The site on the Arm DNA-binding domain-containing protein from Bacteroidales posed a mixed chemical problem: exposed hydrophobic side chains lay among polar groups, positive charges and open backbone, all of which a binder had to accommodate together.

Target sequence: MSRSTFKVLFYVNGSKEKDGIVPIMGRVTINGTVSQFSCKQSIPKTLWDVKGNKAKGKGKEARDINLVLDNIKAQIIKHYQRISDREAFVTAEMLRNAYWKSHSTLTLLAKQDLPTLAII

Starting minibinder, 64 residues: SPLERRLAALRALMEAMSKNLQELEQRAAAAPDGDDPDADATIRELSADLKRKRREYRRLKRQQ

The predicted pose of the binder on its target:
């Protein structure tokens, strides 16, 4: 009985550290599946709260980053609600793909003619 | 039939679970220590989930 398996977590990718700055990654876990994605945000490593999975402190930089992370989580929850109406199982890859399509479809000159086959 | 649909959905889910677990294990093995302390616990949880799903699948398949 896995009512509470749905999680969205954020962490930093220290392998891509440059000048003390690390990119922020997301992880979605649902129904025993997991997927990871770039949040396209970066943060000074010293500002990251590893145990809290967010920027630490009450400063403007931390609050701005945490607001972006909260928005990402809210969008993923919205996709979960929408997809769960139509699918027997919601997978983490479905949520990651739905989030990415809503954010990465605007590469203007590459292809505007791509079929909009799946909203997921 | 309802049982056949349930079995097909469960099989598709287990395939996704196995693929995701393998990918996470590979990334965790390559990552620097300390950046993602949740990864090992997640691997253990997903491994246990997959084992339970495989048992559920086998049990349901016997009902055919």
């Amino acid at each position: 009985m896995s009512r509470s398996t749905f999680k969205v977590l954020f962490y930093v990718n220290g392998s891509k550290e440059k000048d003390g700055i690390v990119p922020i990654m997301g992880r979605v876990t649902i129904n025993g599946t997991v997927s990871q994605f770039s949040c396209k945000q970066s943060i000074p490593k010293t500002l990251w709260d590893v145990k809290g999975n967010k920027a630490k402190g009450k400063g403007k930089e931390a609050r701005d980053i945490n607001l972006v992370l909260d928005n990402i989580k809210a969008q993923i929850i919205k996709h979960y609600q929408r997809i769960s109406d139509r699918e027997a199982f919601v997978t983490a890859e479905m949520l990651r793909n739905a989030y990415w399509k809503s954010h990465s479809t605007l590469t203007l000159l590459a292809k505007q003619d791509l079929p909009t086959l799946a909203i997921i | 039939s309802p049982l056949e649909r349930r079995l097909a959905a469960l099989r598709a889910l287990m395939e996704a679970m196995s693929k995701n677990l393998q990918e996470l294990e590979q990334r965790a093995a390559a990552a620097p220590d300390g950046d993602d302390p949740d990864a090992d616990a997640t691997i253990r949880e997903l491994s246990a989930d997959l084992k339970r799903k495989r048992r559920e699948y086998r049990r349901l398949k016997r009902q055919q």

The binder laid two helices against target G32, T33 and V34, with helix 1 also reaching target F89. The acidic loop between the helices faced target Y11, R27 and K45. Every complex described here was a model, and every outcome a prediction from such models, with nothing measured. Each round edited the parent sequence, the best binder up to that point.

Round 1 combined G34S, at a loop glycine that grazed target V50, with D49S, at a helix 2 aspartate resting on target G32. The pair was strongly disfavored by the calculation, and no reliable pose emerged. The loop may have needed glycine's backbone freedom, or helix 2 its aspartate.

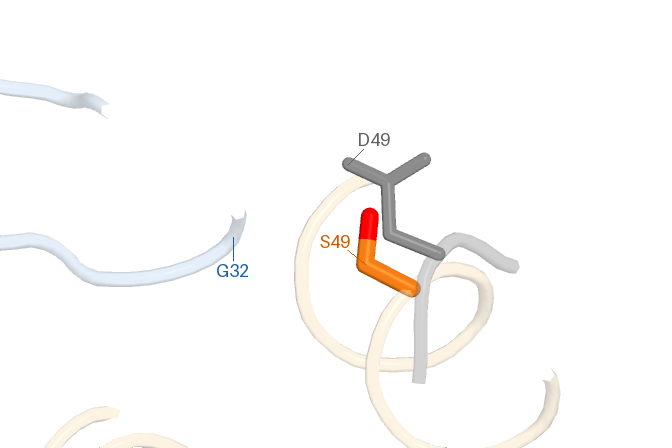
D49S beside target G32, with the old side chain in gray, the new one in orange and the target's residues in blue. Dashes in these pictures mark polar contacts in a single prediction; the description keeps to bonds found in a majority of the models.

In round 2, L13Y replaced a helix 1 leucine lying against target F89, and D36E lengthened a loop aspartate that touched target Y11 and paired with target R27. The variant ranked far lower. It adopted a different pose, with binder Y13 against target D70, N71 and A74, and binder E36 without a steady partner. The larger side chains may have fitted the original arrangement poorly.

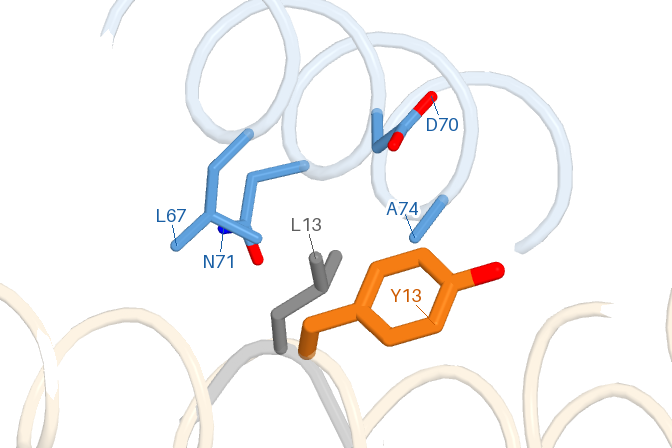
L13Y near target D70, N71 and A74, with the old binder laid onto the new pose.

Round 3 made two helix 1 edits: L13I at the contact with target F89, and R27Q at an arginine that brushed target Q36. Together they were predicted to be tolerated, with no clear gain, so the parent sequence stayed. Binder I13 still met target F89, and binder Q27 hydrogen-bonded to target Y11 and Q36. Those bonds may merely have replaced bonds to water.

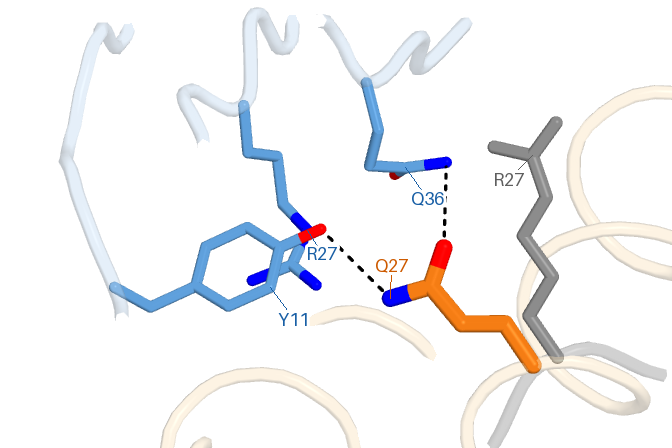
Binder R27Q with target Y11, R27 and Q36.

Round 4 paired L10Y, in helix 1 at the fringe of target F89, with L46R, where a helix 2 leucine covered target G32 and V34. The modelled interface deteriorated sharply. Both new side chains made contact, but binder D35 lost its bonds to target G14 and K45. Placing arginine's charge against a small nonpolar patch was a plausible cost.

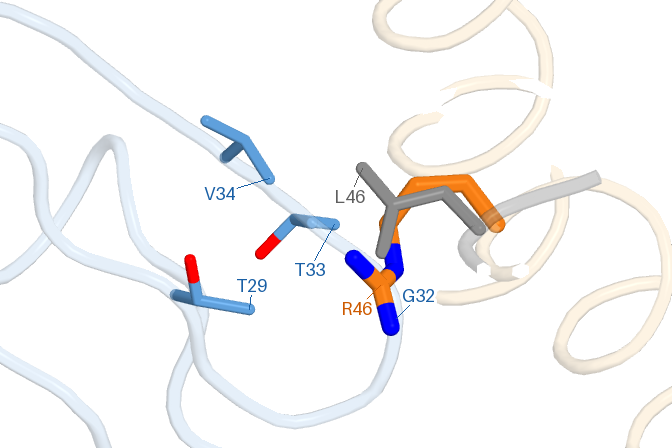
L46R with target T29, G32, T33 and V34.

Round 5 introduced L13S and A16S into helix 1, where leucine had leaned on target F89 and alanine had skimmed target T33. This design came out far behind in the prediction and could not be placed confidently. Serine offers little nonpolar surface and supports helices poorly, so both packing and fold may have suffered.

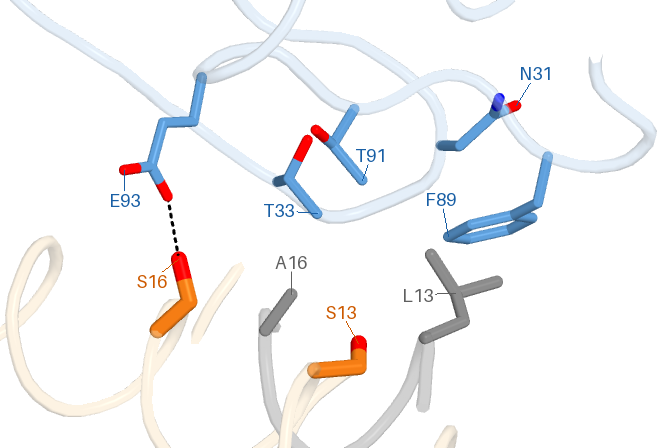
L13S and A16S near target N31, T33 and F89.

Round 6 tried L10H, at the leucine bordering target F89, and P37M, at a loop proline touching target V50. The variant ranked higher and became the parent sequence, carrying both edits forward. Binder H10 remained peripheral, while binder M37 reached target V50 and K51. Binder D35 gained target V12, although binder P32 left target S15. A longer, more flexible residue may have helped the loop settle, but neither edit was tested alone.

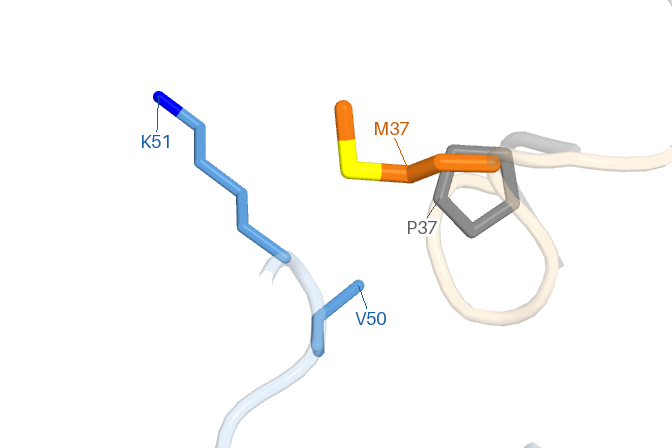
P37M beside target V50 and K51.

In round 7, D35F replaced the loop aspartate that touched target V12, hydrogen-bonded to the target G14 backbone and paired with target K45. Alongside it, T42R changed a helix 2 threonine lightly touching target R27 and T29. The combination was predicted to be severely damaging, and gave no dependable pose. Phenylalanine could not make aspartate's polar bonds, and the added arginine may have repelled target R27.

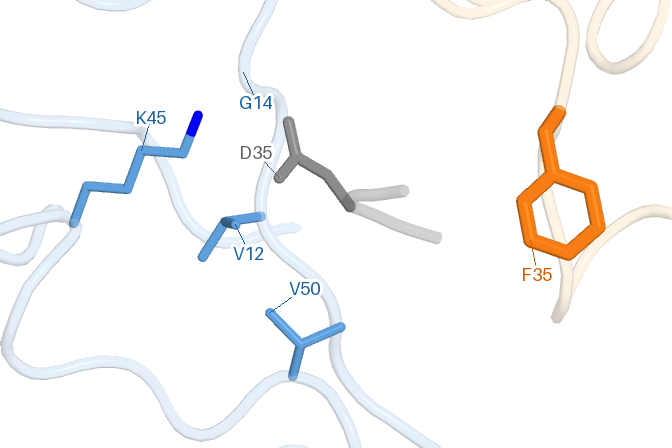
D35F near target V12, G14, K45 and V50, with the variant laid onto the earlier design's pose.

Round 8 changed the same aspartate with D35E, and the leucine on target F89 with L13N. The design ranked lower. Binder E35 kept the bonds to target G14 and K45 but lost target V12. Binder N13 still touched target F89, though a polar amide was probably a poorer partner for that ring.

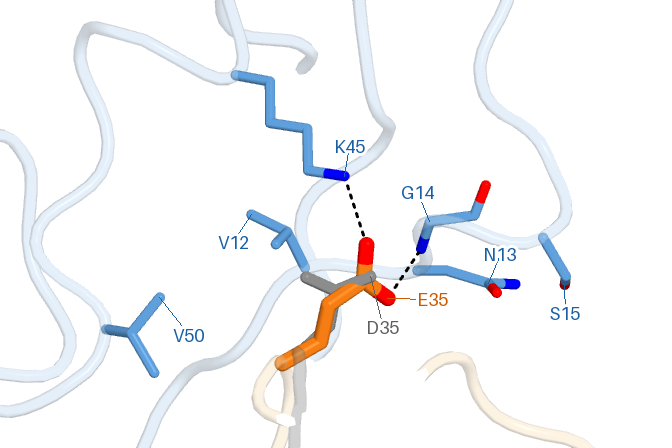
D35E among target V12, G14 and K45.

Round 9 joined D36P, at the aspartate contacting target Y11 and R27, to L46I, at the leucine over target G32 and V34. The calculation disfavored this heavily. The pose shifted, and although binder I46 retained its patch, the salt bridges from binder positions 35 and 36 disappeared. Proline's rigidity and lack of charge may have disturbed the loop, and isoleucine's branching may also have mattered.

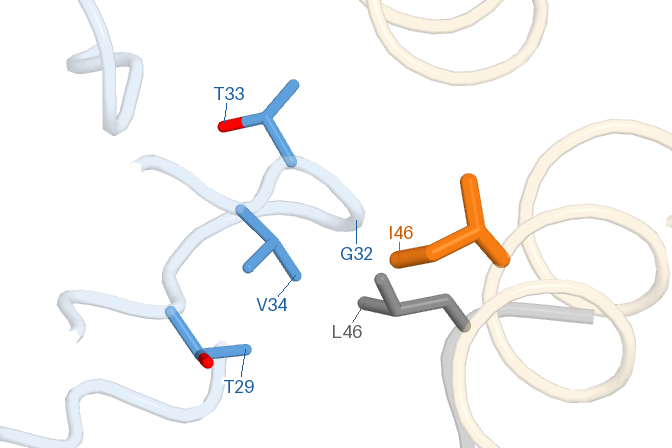
L46I with target G32, T33 and V34.

Round 10 brought M37D, at the methionine on target V50 and K51, and L46T, again over target G32 and V34. The variant came out behind in the prediction. In a shifted pose, binder D37 had no lasting contact and binder T46 only skimmed its patch. Both shorter, more polar residues seemed to give up useful packing.

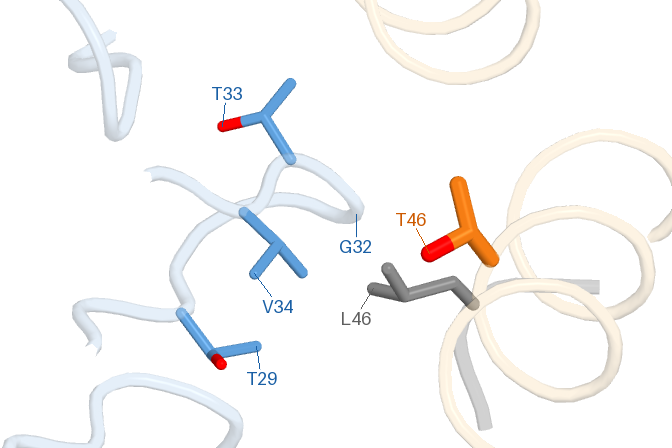
L46T near target G32, T33 and V34.

Round 11 edited neighbors in the loop: D36E at the contact with target Y11 and R27, and M37S at that with target V50 and K51. The modelled interface deteriorated. The positions roughly traded partners, binder E36 meeting target V12 and V50 while binder S37 met target Y11 and R27. Binder D35 lost its salt bridge, suggesting that the rearranged loop paired its charges less well.

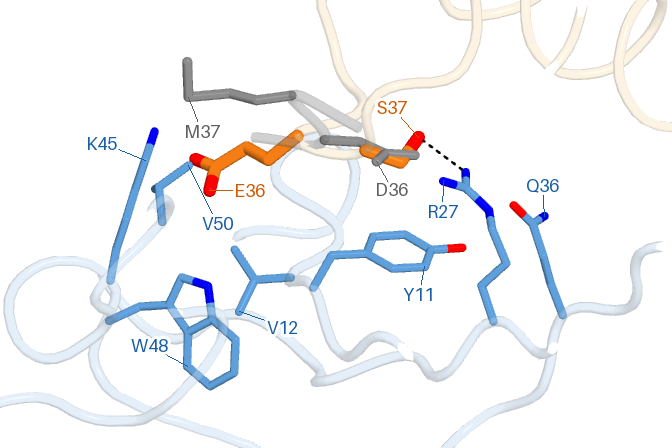
D36E and M37S among target Y11, V12, R27 and V50.

In round 12, L24F enlarged a helix 1 leucine on target V34, and D38N neutralized a loop aspartate that touched target L9 and paired with target R27. The result ranked much lower. Binder F24 spread across target R27, V34 and Q36, while binder N38 exchanged the salt bridge for a hydrogen bond to target N53. The lost charge pair or the ring's bulk may have outweighed the added contact.

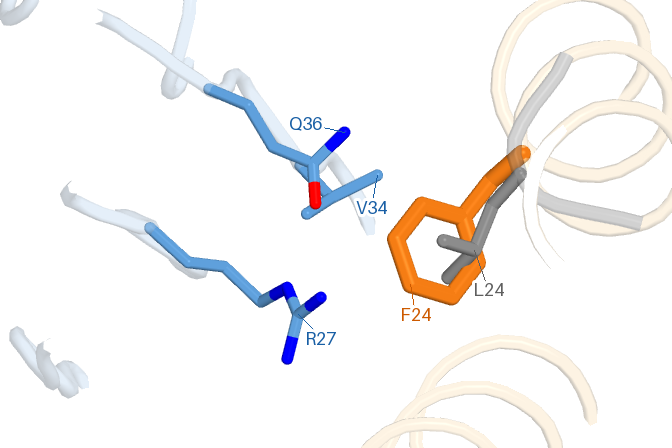
L24F with target R27, V34 and Q36.

Round 13 combined R27P and L46H. The binder arginine had hydrogen-bonded to target Q36 while lying near the like charge of target R27, and the leucine had covered target G32 and V34. The edits were predicted to be very damaging, with no trustworthy pose. Proline probably disrupted helix 1, and histidine may have suited the nonpolar patch poorly.

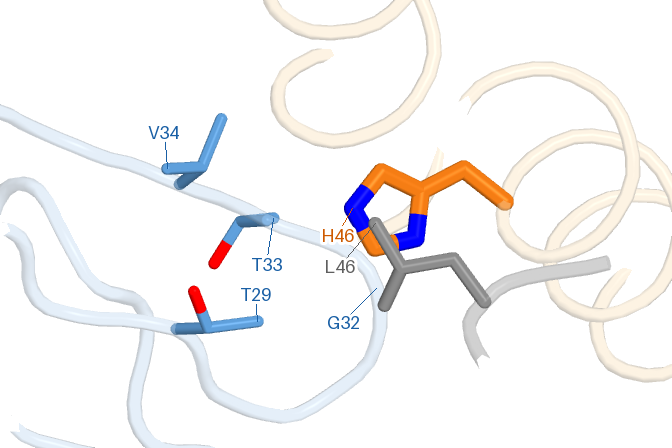
L46H beside target G32, T33 and V34.

Round 14 changed that same arginine with R27E, and the leucine on target V34 with L24K. The pair was predicted to be advantageous, and both edits entered the parent sequence. Binder K24 kept target V34 and hydrogen-bonded to target Q36, which binder E27 only grazed. The pose shifted, bringing binder A12 onto target F89 and binder L13 onto target N31. Lysine's nonpolar stem and polar tip plausibly suited this spot, and the charge reversal may have relieved repulsion from target R27. Their contributions could not be separated.

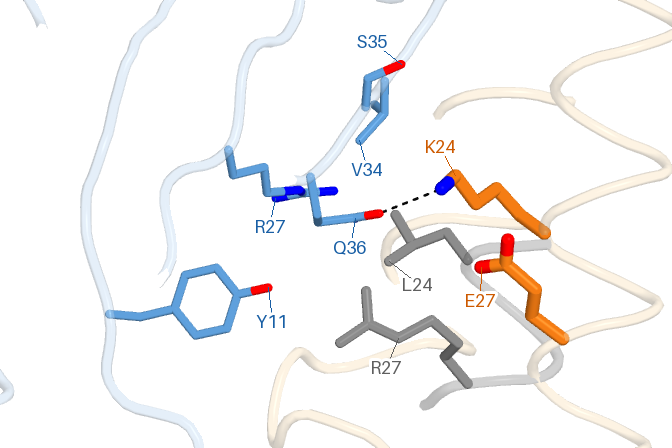
Binder L24K and R27E with target R27, V34 and Q36.

Round 15 applied K24Q, at the lysine contacting target V34 and Q36, and T42Q, at a threonine now hydrogen-bonded to target R27. The variant was disfavored by the calculation. Both glutamines kept those partners, but the binder loop lost hydrogen bonds to target Y11, G14 and S15. The cost appeared to lie partly away from the edited positions.

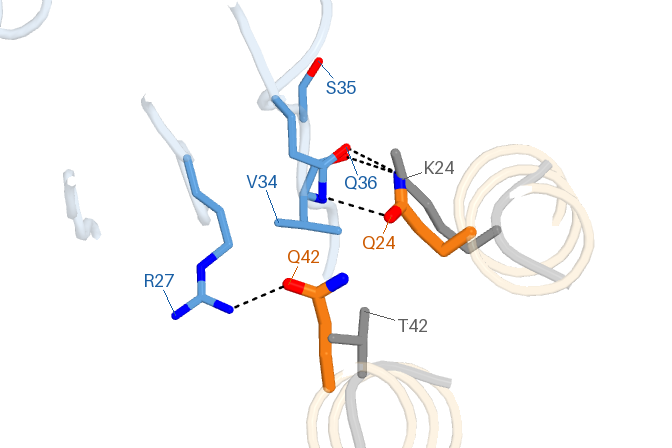
K24Q and T42Q near target R27, V34 and Q36.

Round 16 paired A9S, in helix 1 at the edge of target A88 and F89, with D49Y, at the aspartate on target G32. It came out well behind the parent sequence, by a large predicted margin. Binder S9 stayed marginal, while binder Y49 reached target N31 and G32. The pose shifted and binder L13 lost target N31, perhaps because the bulky ring crowded that turn.

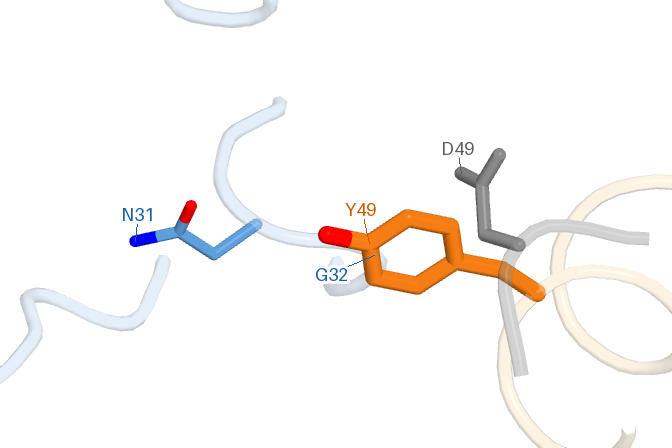
D49Y beside target N31 and G32.

In round 17, L13I altered the leucine on target N31 and F89, and L46V shortened the one spanning target G32, T33 and V34. The design ranked far lower. Binder I13 kept only target F89 and binder V46 only target V34, and new salt bridges to target R27 did not compensate. Since L13I had been tolerated in round 3, valine's shorter reach was the likelier cause, although the background differed.

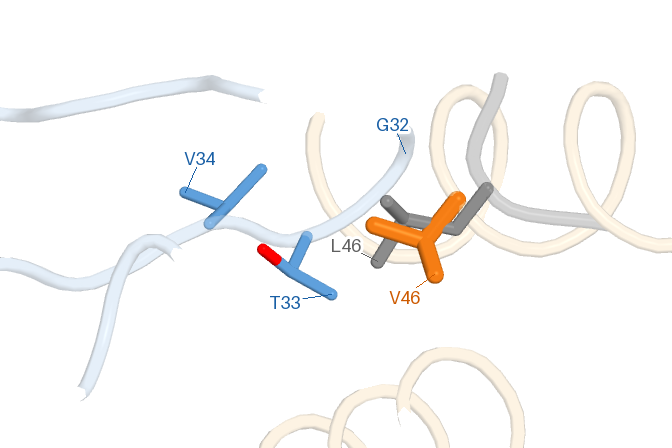
L46V with target G32, T33 and V34.

Round 18 combined K24L, at the contact with target V34 and Q36, and L46R, over target G32, T33 and V34. The modelled interface deteriorated drastically, leaving no credible pose. Leucine could not supply lysine's hydrogen bond, and, as in round 4, arginine seemed ill suited to binder position 46.

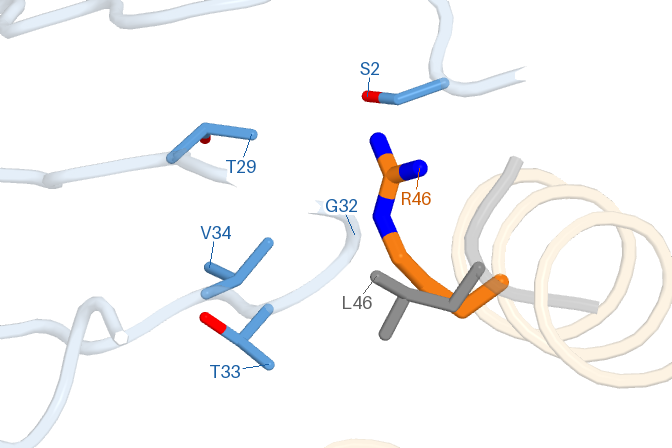
L46R near target T29, G32, T33 and V34.

Round 19 made A12T, at a helix 1 alanine against target F89, and D49M, at the aspartate on target G32. This variant ranked lower. Both new residues kept their partners, while binder L13 lost target N31. So small a change in contacts offered no firm explanation.

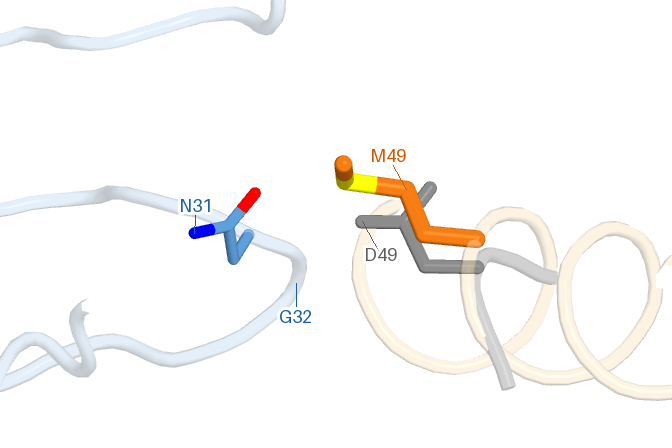
D49M with target N31 and G32.

The best design overall was the parent sequence from round 14, carrying L10H, L24K, R27E and P37M. It ranked higher than the start, and its interface was predicted with confidence.

Final sequence: SPLERRLAAHRALMEAMSKNLQEKEQEAAAAPDGDDMDADATIRELSADLKRKRREYRRLKRQQ

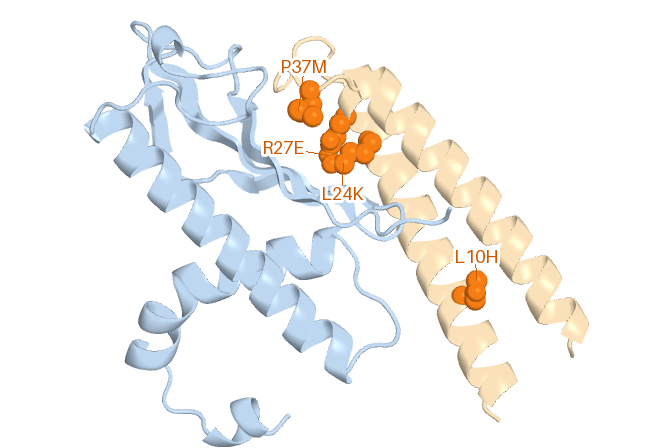
The whole final complex, with the target in pale blue, the binder in pale orange and the side chains that differ from the start as orange spheres.

Because edits came in pairs, preferences at single positions remained inferences. On the helices, the predictions favored nonpolar packing: binder A12 and an aliphatic residue at position 13 against target F89, binder M17 on target G32 and T33, and binder L46 across target G32 to V34. Every variant that replaced that leucine ranked lower, even with isoleucine or valine. Polar residues bordered this core, with binder N20 bonding to the target V34 backbone, binder K24 to target Q36 and binder T42 to target R27, while binder D49 rested on target G32.

In the binder loop, the predictions favored keeping the aspartates at 35, 36 and 38 and placing methionine at 37. In the final model, binder D35 bonded to target Y11, binder D36 to the target G14 backbone, and binder M37 lay on target Y11 and R27. The calculation disfavored designs with small polar or aromatic residues at binder position 13, charge at 46, proline within helix 1 or fewer loop acids. Added contacts seldom helped when the helical packing or the loop's polar bonds were lost in exchange.